A minibinder against an RNA pseudouridylate synthase from Bacillota

The binder covered a surface of this RNA-modifying enzyme made up of a helix near the N-terminus, several strands and their adjoining loops. The starting design was a helical minibinder of 67 residues.

Target sequence: MVFAKTSKAASRLSDQVRRNAMERTYLAVVNEKPKQASSRLVNYLYKNRQKNKVSIVSEHHKEGKKAVLDYSVIASRDGLSLLSVKLQTGRPHQIRVQLAGIGTSIWGDQKYGAQYSKVGQQIALWANSLTISHPVQKTPISVASPLPEAYPWNIW

Starting binder sequence: QSSEEIKELLKELIELMNKYNLREDNEEKFEKFFKEGKKAFKKAGFDVSDEEAREFLRDFVKEFVNV

In silico complex, binder last:
């Protein structure tokens, strides 16, 4: 067992990660424009491990996992939209699959948006901000990551 | 650890995840991320083993990126 003081703080941070206790905001550039300026998406997701591919399934599917996110459209131009996304759940490929499911796949996503994507394009999904609780003091700690200066992040 | 030290750790980890394009499982990219992320732990005053750091960083990437 590692010495308790620093190891305990690391363990408590890891617990927050595993319990999905961190608040996370993402930015996504999607193809097309969602029909609604903001919405909550609720789906049940099933991961096919052989294909490493996730699909939306019935809520009655025995292995489907509930997936919930909220999005808001920040801007639309040039056939693209910039979305802010907040997660309630963190399912594999959740943002990618759920946004594709409403006809607005993420730019550069060759798995769920192949008709819009070209080889070499990096999926336009960005971890924008994170808020956690200090493991000892319990006060909120927030960080943000600045967007890249490259297309498609630089047109907004 | 101070709030500022933890804040700098998390900011560095997020930036490294974006740098290495950890959008999909890739062991080679994860190992590059791990080597640099481990240094950020030490700068923030965490005295953890390589195994403990690796477990944290895998959980962090899984919950933050594999969405």
């Amino acid at each position: 067992m590692v010495f308790a003081k620093t190891s305990k703080a690391a363990s408590r941070l890891s617990d927050q990660v595993r319990r999905n206790a961190m608040e996370r905001t993402y930015l996504a550039v999607v193809n097309e424009k969602p029909k609604q300026a903001s919405s909550r998406l609720v789906n049940y997701l099933y991961k096919n491990r052989q294909k490493n591919k996730v699909s939306i399934v019935s809520e009655h599917h025995k292995e489907g996992k509930k997936a919930v996110l909220d999005y808001s459209v920040i801007a639309s131009r040039d056939g693209l939209s910039l979305l802010s996304v907040k997660l309630q759940t963190g399912r594999p490929h959740q943002i990618r699959v759920q946004l594709a499911g409403i006809g607005t796949s993420i730019w550069g996503d060759q798995k769920y948006g192949a008709q819009y994507s070209k080889v070499g394009q990096q999926i336009a999904l960005w971890a924008n901000s994170l808020t956690i609780s200090h493991p000892v003091q319990k006060t909120p700690i927030s960080v943000a990551s600045p967007l890249p200066e490259a297309y498609p992040w630089n047109i907004w | 650890q101070s709030s500022e030290e933890i804040k700098e750790l998390l900011k560095e980890l997020i930036e490294l995840m974006n740098k290495y394009n950890l959008r999909e499982d890739n062991e080679e990219k994860f190992e590059k991320f791990f080597k640099e992320g481990k240094k950020a732990f030490k700068k923030a005053g965490f005295d953890v083993s390589d195994e403990e750091a690796r477990e944290f960083l895998r959980d962090f990437v899984k919950e933050f990126v594999n969405v």

All structures and outcomes came from comparing computed models, and none was measured. Each variant was made from, and judged against, the parent sequence, meaning the best design up to that point. Changed residues belong to the binder, and their contact partners to the target.

Variant 1. Lys11 was changed to Gly, Ile14 to Leu and Glu24 to Asn. In the first helix, Lys11 had grazed Val143 and Ala144 while Ile14 lay against Leu130; Glu24, in a loop, had formed a salt bridge with Arg96. The changes were predicted to help binding, and this became the parent sequence. Gly11 and Asn24 made little contact, but Leu14 spread across Ala127, Ser129 and Val143 through Ser145. Leucine branches farther from the backbone than isoleucine and may have fitted better, although its contribution was not isolated.

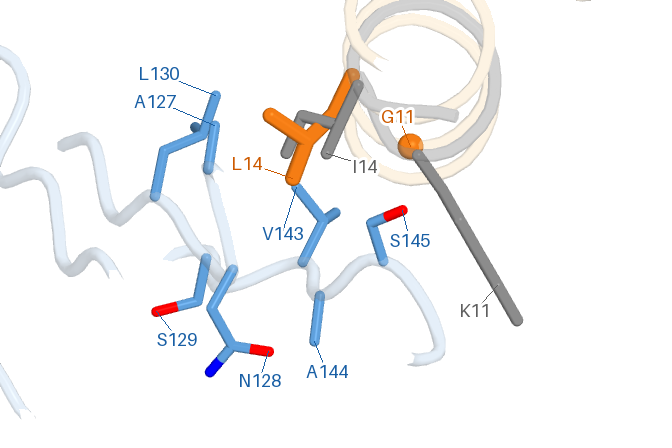
Ile14 to Leu and Lys11 to Gly near target Ala127, Leu130 and Val143, with old side chains gray, new ones orange and target residues blue. These views use one predicted model apiece and draw its polar contacts as dashes; the description keeps to bonds found in a majority of the models.

Variant 2. In the third helix, Glu55 was changed to Leu and Phe56 to Tyr. Glu55 had paired with Arg18, and Phe56 had rested on Leu13, Ser14 and Val17. The resulting binder was predicted to roughly match the parent sequence and was not kept. Leu55 had no stable partner, and Tyr56 shifted to Ala10, Ser11 and Ser14, suggesting that the exposed salt bridge was dispensable.

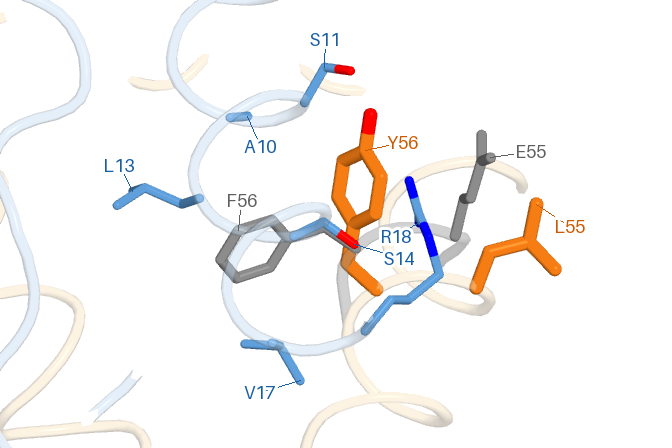
Phe56 to Tyr and Glu55 to Leu beside target Leu13, Ser14 and Arg18.

Variant 3. Lys7 was changed to Arg, Gly11 to Ser and Tyr20 to Leu. Lys7 had lain on Ile141 and Val143, Gly11 had skimmed Val143, and Tyr20 had no lasting contact. The models indicated probably no real difference in affinity, and the parent sequence stayed. Arg7 kept the lysine's partners, as expected of another long, basic side chain. Ser11 met Val143, and Leu20 remained off the target.

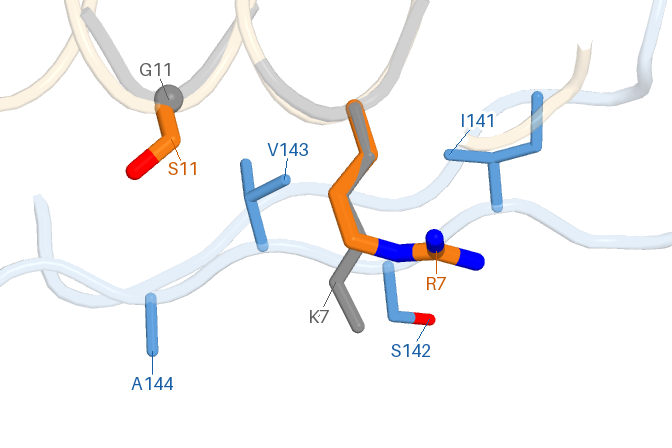
Lys7 to Arg and Gly11 to Ser beside target Ile141 and Val143.

Variant 4. Lys7, on Ile141 and Val143, was changed to Ala, and Glu15, on Ser145 and Pro146, to His. The pair was predicted to help binding and was carried forward. Both new residues touched the target only lightly, while the binder's Ile6 gained Leu13. The contacts did not clearly explain the improvement.

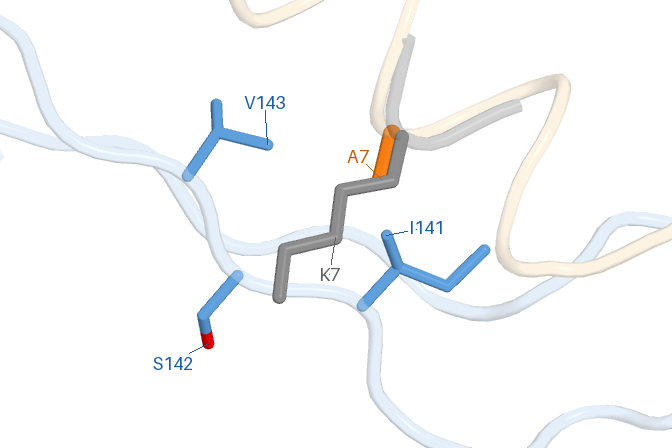
Lys7 to Ala beside target Ile141 and Val143.

Variant 5. Asn18 was changed to Leu and the terminal Val67 to Gln. Asn18, in the first helix, had touched Trp126 and hydrogen-bonded to Ser145 and the Ala127 backbone. Val67 had nestled against Tyr26, Leu87 and Ile95, with backbone hydrogen bonds to Gln94 and Ile95. This binder was predicted to underperform the parent sequence and was dropped. Leu18 reached Pro146 and Pro148, but its side chain could not hydrogen-bond, and Gln67 lost Tyr26 and the backbone bonds. Either loss could have been responsible.

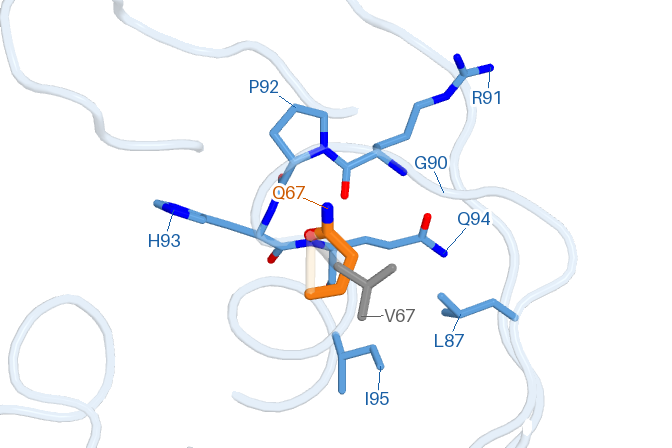
Val67 to Gln among target Leu87, Gln94 and Ile95.

Variant 6. Leu14 was changed to Thr and Met17 to Tyr. Leu14 had spanned the patch from Ala127 to Ser145, whereas Met17 had only brushed Ala127. The computed result was a large loss in affinity, and the variant was rejected. Thr14 retained only Ala127, which Tyr17 also contacted, and the binder's Phe64 lost its backbone bond to Tyr26. Threonine was probably too short and polar for the patch, though the bulky tyrosine may have contributed.

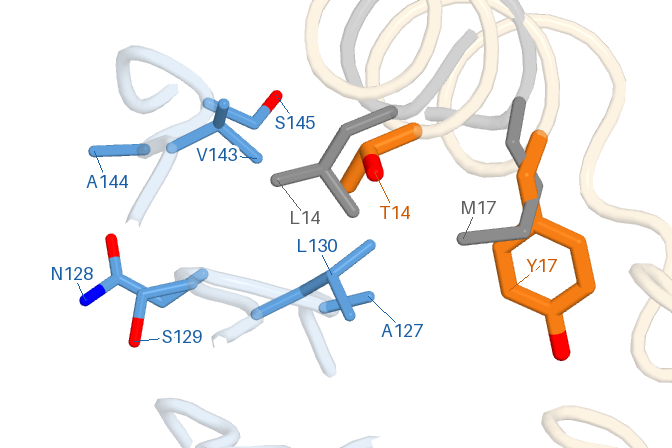
Leu14 to Thr and Met17 to Tyr near target Ala127, Ser129 and Val143.

Variant 7. Glu5 was changed to Ile and Asn18 to Met. Glu5 had formed a salt bridge with Lys5 of the target, and Asn18 had bonded to Ala127 and Ser145. The changes were predicted to hurt binding severely and were discarded. Ile5 found no steady partner, and Met18 kept only Trp126. As in variant 5, a nonpolar residue had removed the hydrogen bonds at position 18, a plausible cause alongside the lost salt bridge.

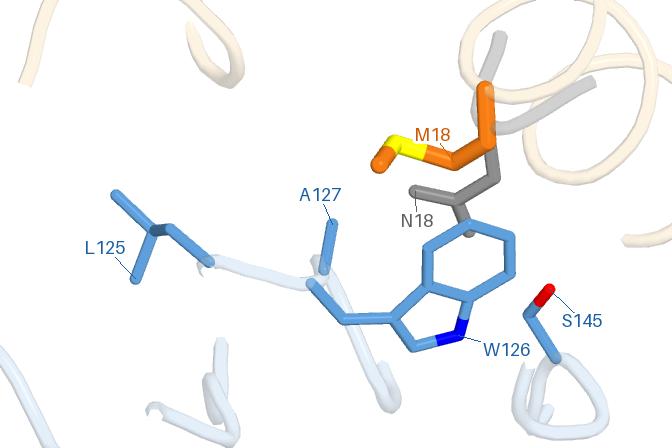
Asn18 to Met beside target Trp126, Ala127 and Ser145.

Variant 8. Leu14, on the Ala127 patch, was changed to Val, and Ala44, off the interface in the second helix, to Glu. This binder was predicted to fall short of the parent sequence, which was retained. Glu44 stayed clear of the target, and Val14 touched only Ala127. Since valine is nonpolar yet lost the same contacts as threonine, reach seemed to matter here.

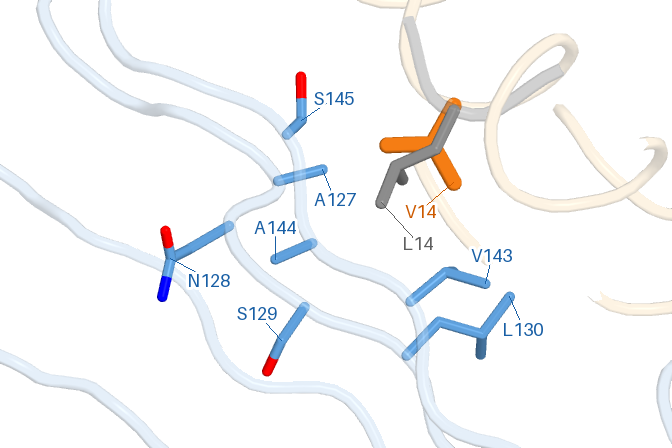
Leu14 to Val near target Ala127, Ser129 and Val143.

Variant 9. Arg23 was changed to Phe and Glu63 to Leu. Arg23, in a loop, had touched Leu125 and bonded to its backbone. Glu63, in the third helix, had lain along Val17, Asn20 and Met22, with a salt bridge and a backbone bond to Arg24. Predicted affinity was essentially unchanged, and neither change was kept. Phe23 settled against Tyr26, Leu125, Trp126 and Ala127, while Leu63 preserved the packing and backbone bond without the salt bridge. Gains and losses may have cancelled.

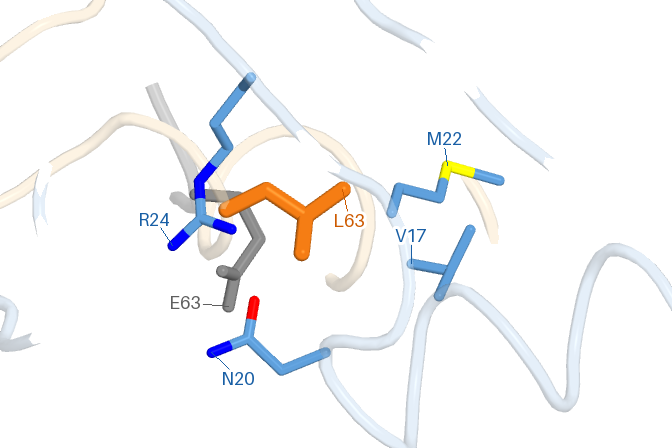
Glu63 to Leu near target Val17, Met22 and Arg24.

Variant 10. Leu14, on the Ala127 patch, was changed to Met, and Gly45, a loop residue barely reaching Lys5, to Ser. The pair was predicted to weaken binding and was set aside. Met14 kept all of leucine's partners and added Leu130, while Ser45 had none. Reach alone was apparently insufficient: methionine's flexibility may have been costly, or the loop may have needed glycine.

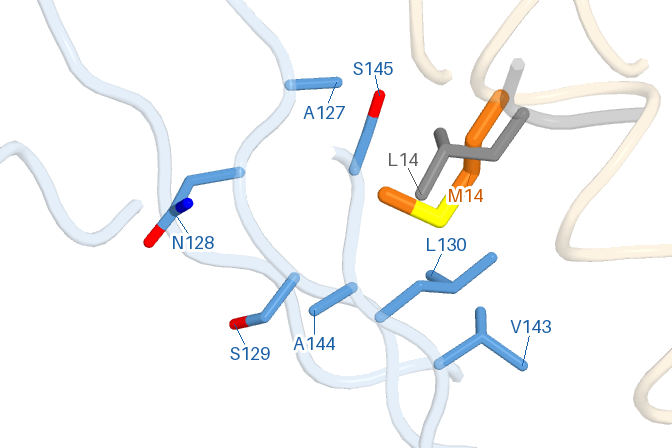
Leu14 to Met near target Ala127, Leu130 and Val143.

Variant 11. Arg23, on Leu125, was changed to Phe, and Glu63, paired with Arg24, to Arg. This binder was predicted to outbind the parent sequence and replaced it. Phe23 again covered Tyr26 and Leu125 through Ala127, now with a backbone bond to Arg96. Arg63 kept the packing and backbone bond at its position and added a hydrogen bond to the Arg18 backbone. Only position 63 differed from variant 9, so arginine was preferred to leucine there, perhaps because its long side chain ends in hydrogen-bond donors.

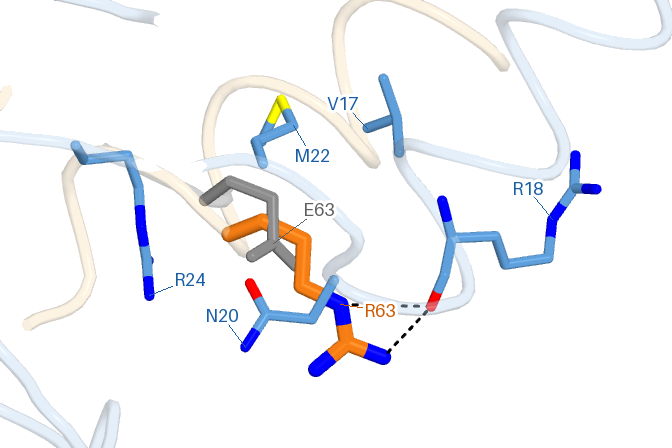
Glu63 to Arg near target Val17, Arg18 and Arg24.

Variant 12. Ile6 was changed to Trp and Phe46 to Tyr. Ile6 had contacted His134, Pro135 and Ile141, and Phe46, in a loop, had touched Ala10. The models suggested no real shift in affinity, so the parent sequence stood. Trp6 extended to Leu13, Gln16, Val17 and Ile132, and Tyr46 met Lys5, Ala9 and Leu13. The binder's Gln1 and Ser3 lost contacts, possibly offsetting the larger ring's coverage.

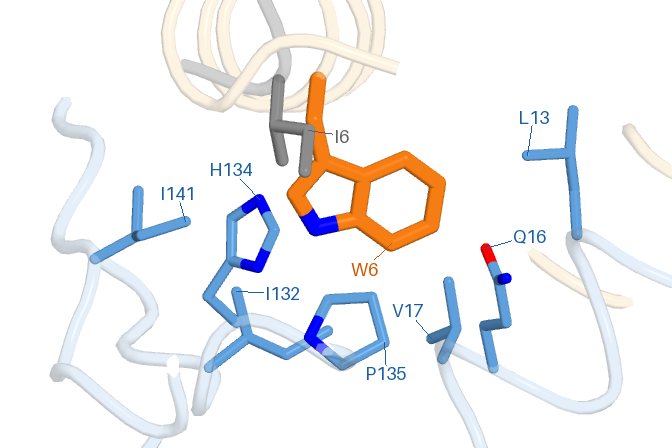
Ile6 to Trp among target Leu13, Val17, Ile132 and Ile141.

Variant 13. Gln1 was changed to Ser, Ser2 to Leu and Ser3 to Ala. Gln1 had touched Ala9 and bonded through its backbone to His134, Ser2 had grazed His134, and Ser3 had rested on Ile141. The changes were predicted to leave binding about the same and were not adopted. Leu2 took up Ala9 and His134 as its neighbors withdrew, apparently trading one set of peripheral contacts for another.

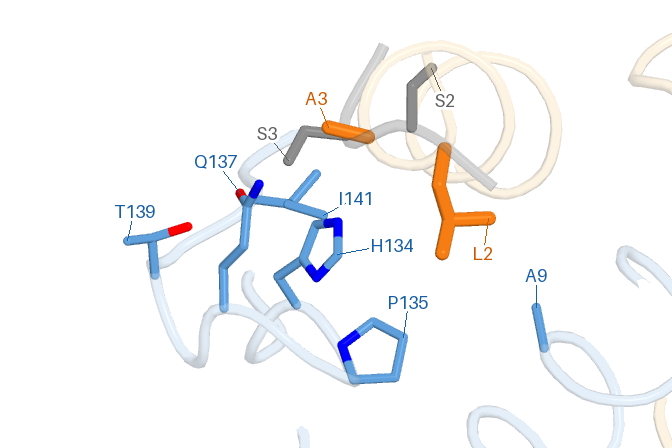
Ser3 to Ala and Ser2 to Leu near target Ala9, His134 and Ile141.

Variant 14. Asn18 was changed to Phe and Phe64 to Ala. Asn18 had bonded to Ala127 and Ser145, and Phe64, late in the third helix, had packed among Met22, Arg24, Tyr26, Ala127 and Leu130. This binder was predicted to fall far below the parent sequence and was rejected. Phe18 lay against Gln122, Trp126, Pro148 and Trp153 but lacked asparagine's hydrogen bonds, and Ala64 kept only the backbone bond to Tyr26. Lost polar contacts and an emptied hydrophobic site were both plausible causes.

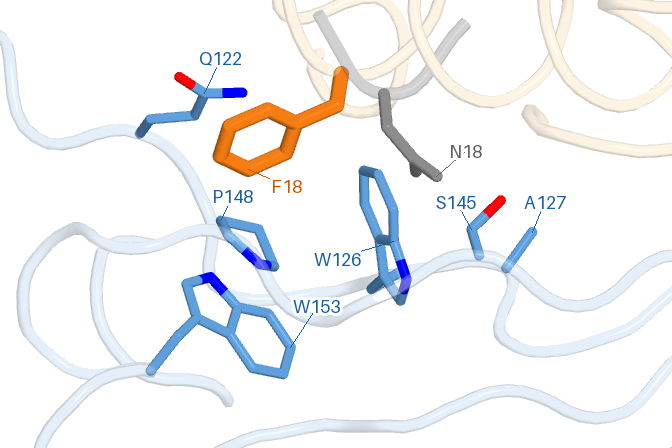
Asn18 to Phe near target Gln122, Trp126 and Trp153.

Variant 15. Ser2 was changed to Leu and Met17 to Gly; they had only brushed His134 and Ala127, respectively. The models pointed to a gain in affinity, and this became the parent sequence. Leu2 met Phe3 and Gly17 made no stable contact, while the binder's Leu10 gained Val17 and His15 gained Ser145 and Pro146. Removing the methionine may have let the helix settle differently. Leu2 had brought no net gain in variant 13, but its companions differed there, so credit could not be assigned.

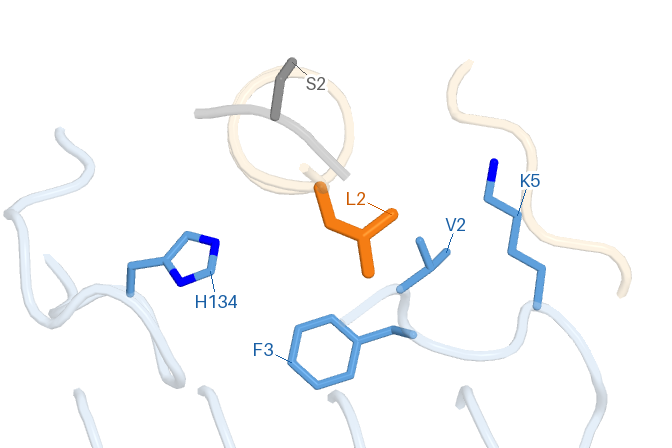
Ser2 to Leu near target Phe3 and His134.

Variant 16. Ser3 was changed to Ala and Phe64 to Val. Ser3 had hydrogen-bonded to His134, and Phe64 had contacted Val17, Ala21, Arg24 and Leu130. The pair was predicted to have little effect on binding and was not retained. Ala3 lost the hydrogen bond, while Val64 packed against Met22 and Leu130 and kept the backbone bond to Tyr26. An aromatic ring therefore seemed unnecessary at position 64.

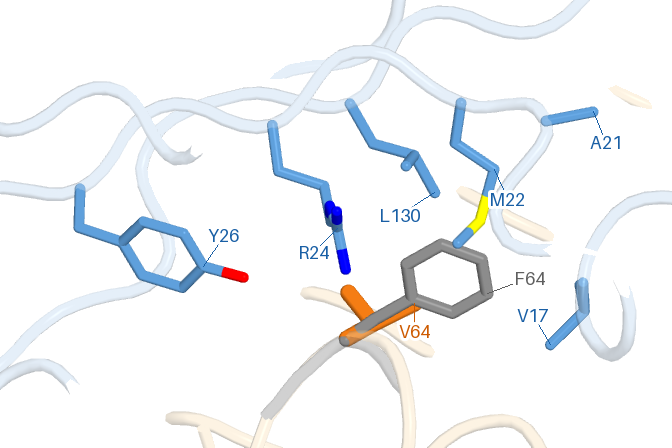
Phe64 to Val near target Val17, Met22, Tyr26 and Leu130.

Variant 17. Ala7, lightly touching Ile141 and Val143, was changed to Arg, and Glu12, which had no steady partner, to Val. This binder was predicted to perform like the parent sequence, which remained in place. Arg7 restored packing on Ile141 and Val143, and Val12 stayed off the target. Extra contact at this edge appeared to be worth little.

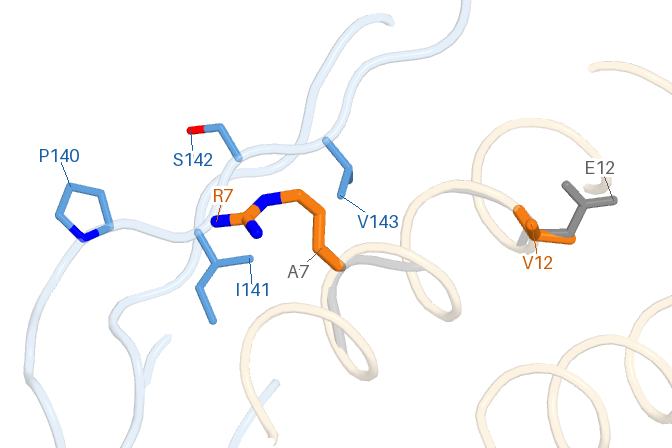
Ala7 to Arg and Glu12 to Val near target Ile141 and Val143.

Variant 18. Ala7, near Ile141 and Val143, was changed to Ser, and Glu52, hydrogen-bonded from the third helix to the target's Ser7, to Lys. The computed affinity was about the same, and the changes were not kept. The new serine behaved like alanine, and Lys52 merely grazed Ser11, suggesting that the glutamate's hydrogen bond contributed little.

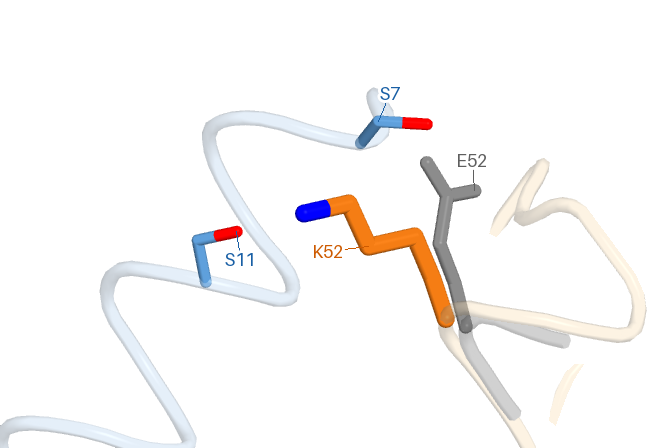
Glu52 to Lys near target Ser7 and Ser11.

The best design overall was variant 15, which also inherited the changes of variants 1, 4 and 11. It was predicted to bind far better than the starting design, and its interface was modelled with confidence.

Final binder sequence: QLSEEIAELLGELLHLGNKYNLFNDNEEKFEKFFKEGKKAFKKAGFDVSDEEAREFLRDFVKRFVNV

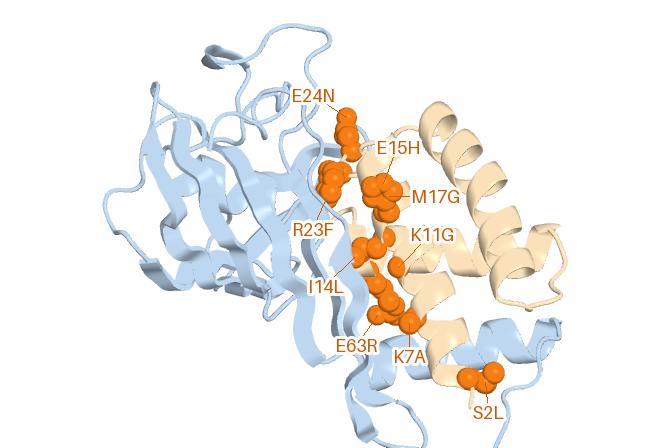
The final complex, with the target pale blue, the binder pale orange and side chains that differ from the start as orange spheres.

The predictions favored leucine at binder position 14, against the target's Ala127 and Ser129, and asparagine at 18, hydrogen-bonded to Ala127 and Ser145. Every variant that replaced either one fared worse, although each carried a second change. Shorter residues or methionine at 14, and nonpolar residues at 18, were therefore the clearest things to avoid.

The models also favored Phe23 on the target's Leu125 and Trp126 together with Arg63, even though that arginine ended up near the like-charged Arg18. Position 64 accepted phenylalanine or valine against Leu130, and the preferred terminus was Val67, with its backbone bonded to Gln94 and Ile95. Binder Ile6, Leu10, Phe46 and Phe56 supplied further nonpolar cover around the target's Leu13, Val17 and Ile132. At the margins, the best design had Leu2, His15 and small residues at 7, 11 and 17, none tested alone, and simply adding contacts there did not reliably improve predicted binding.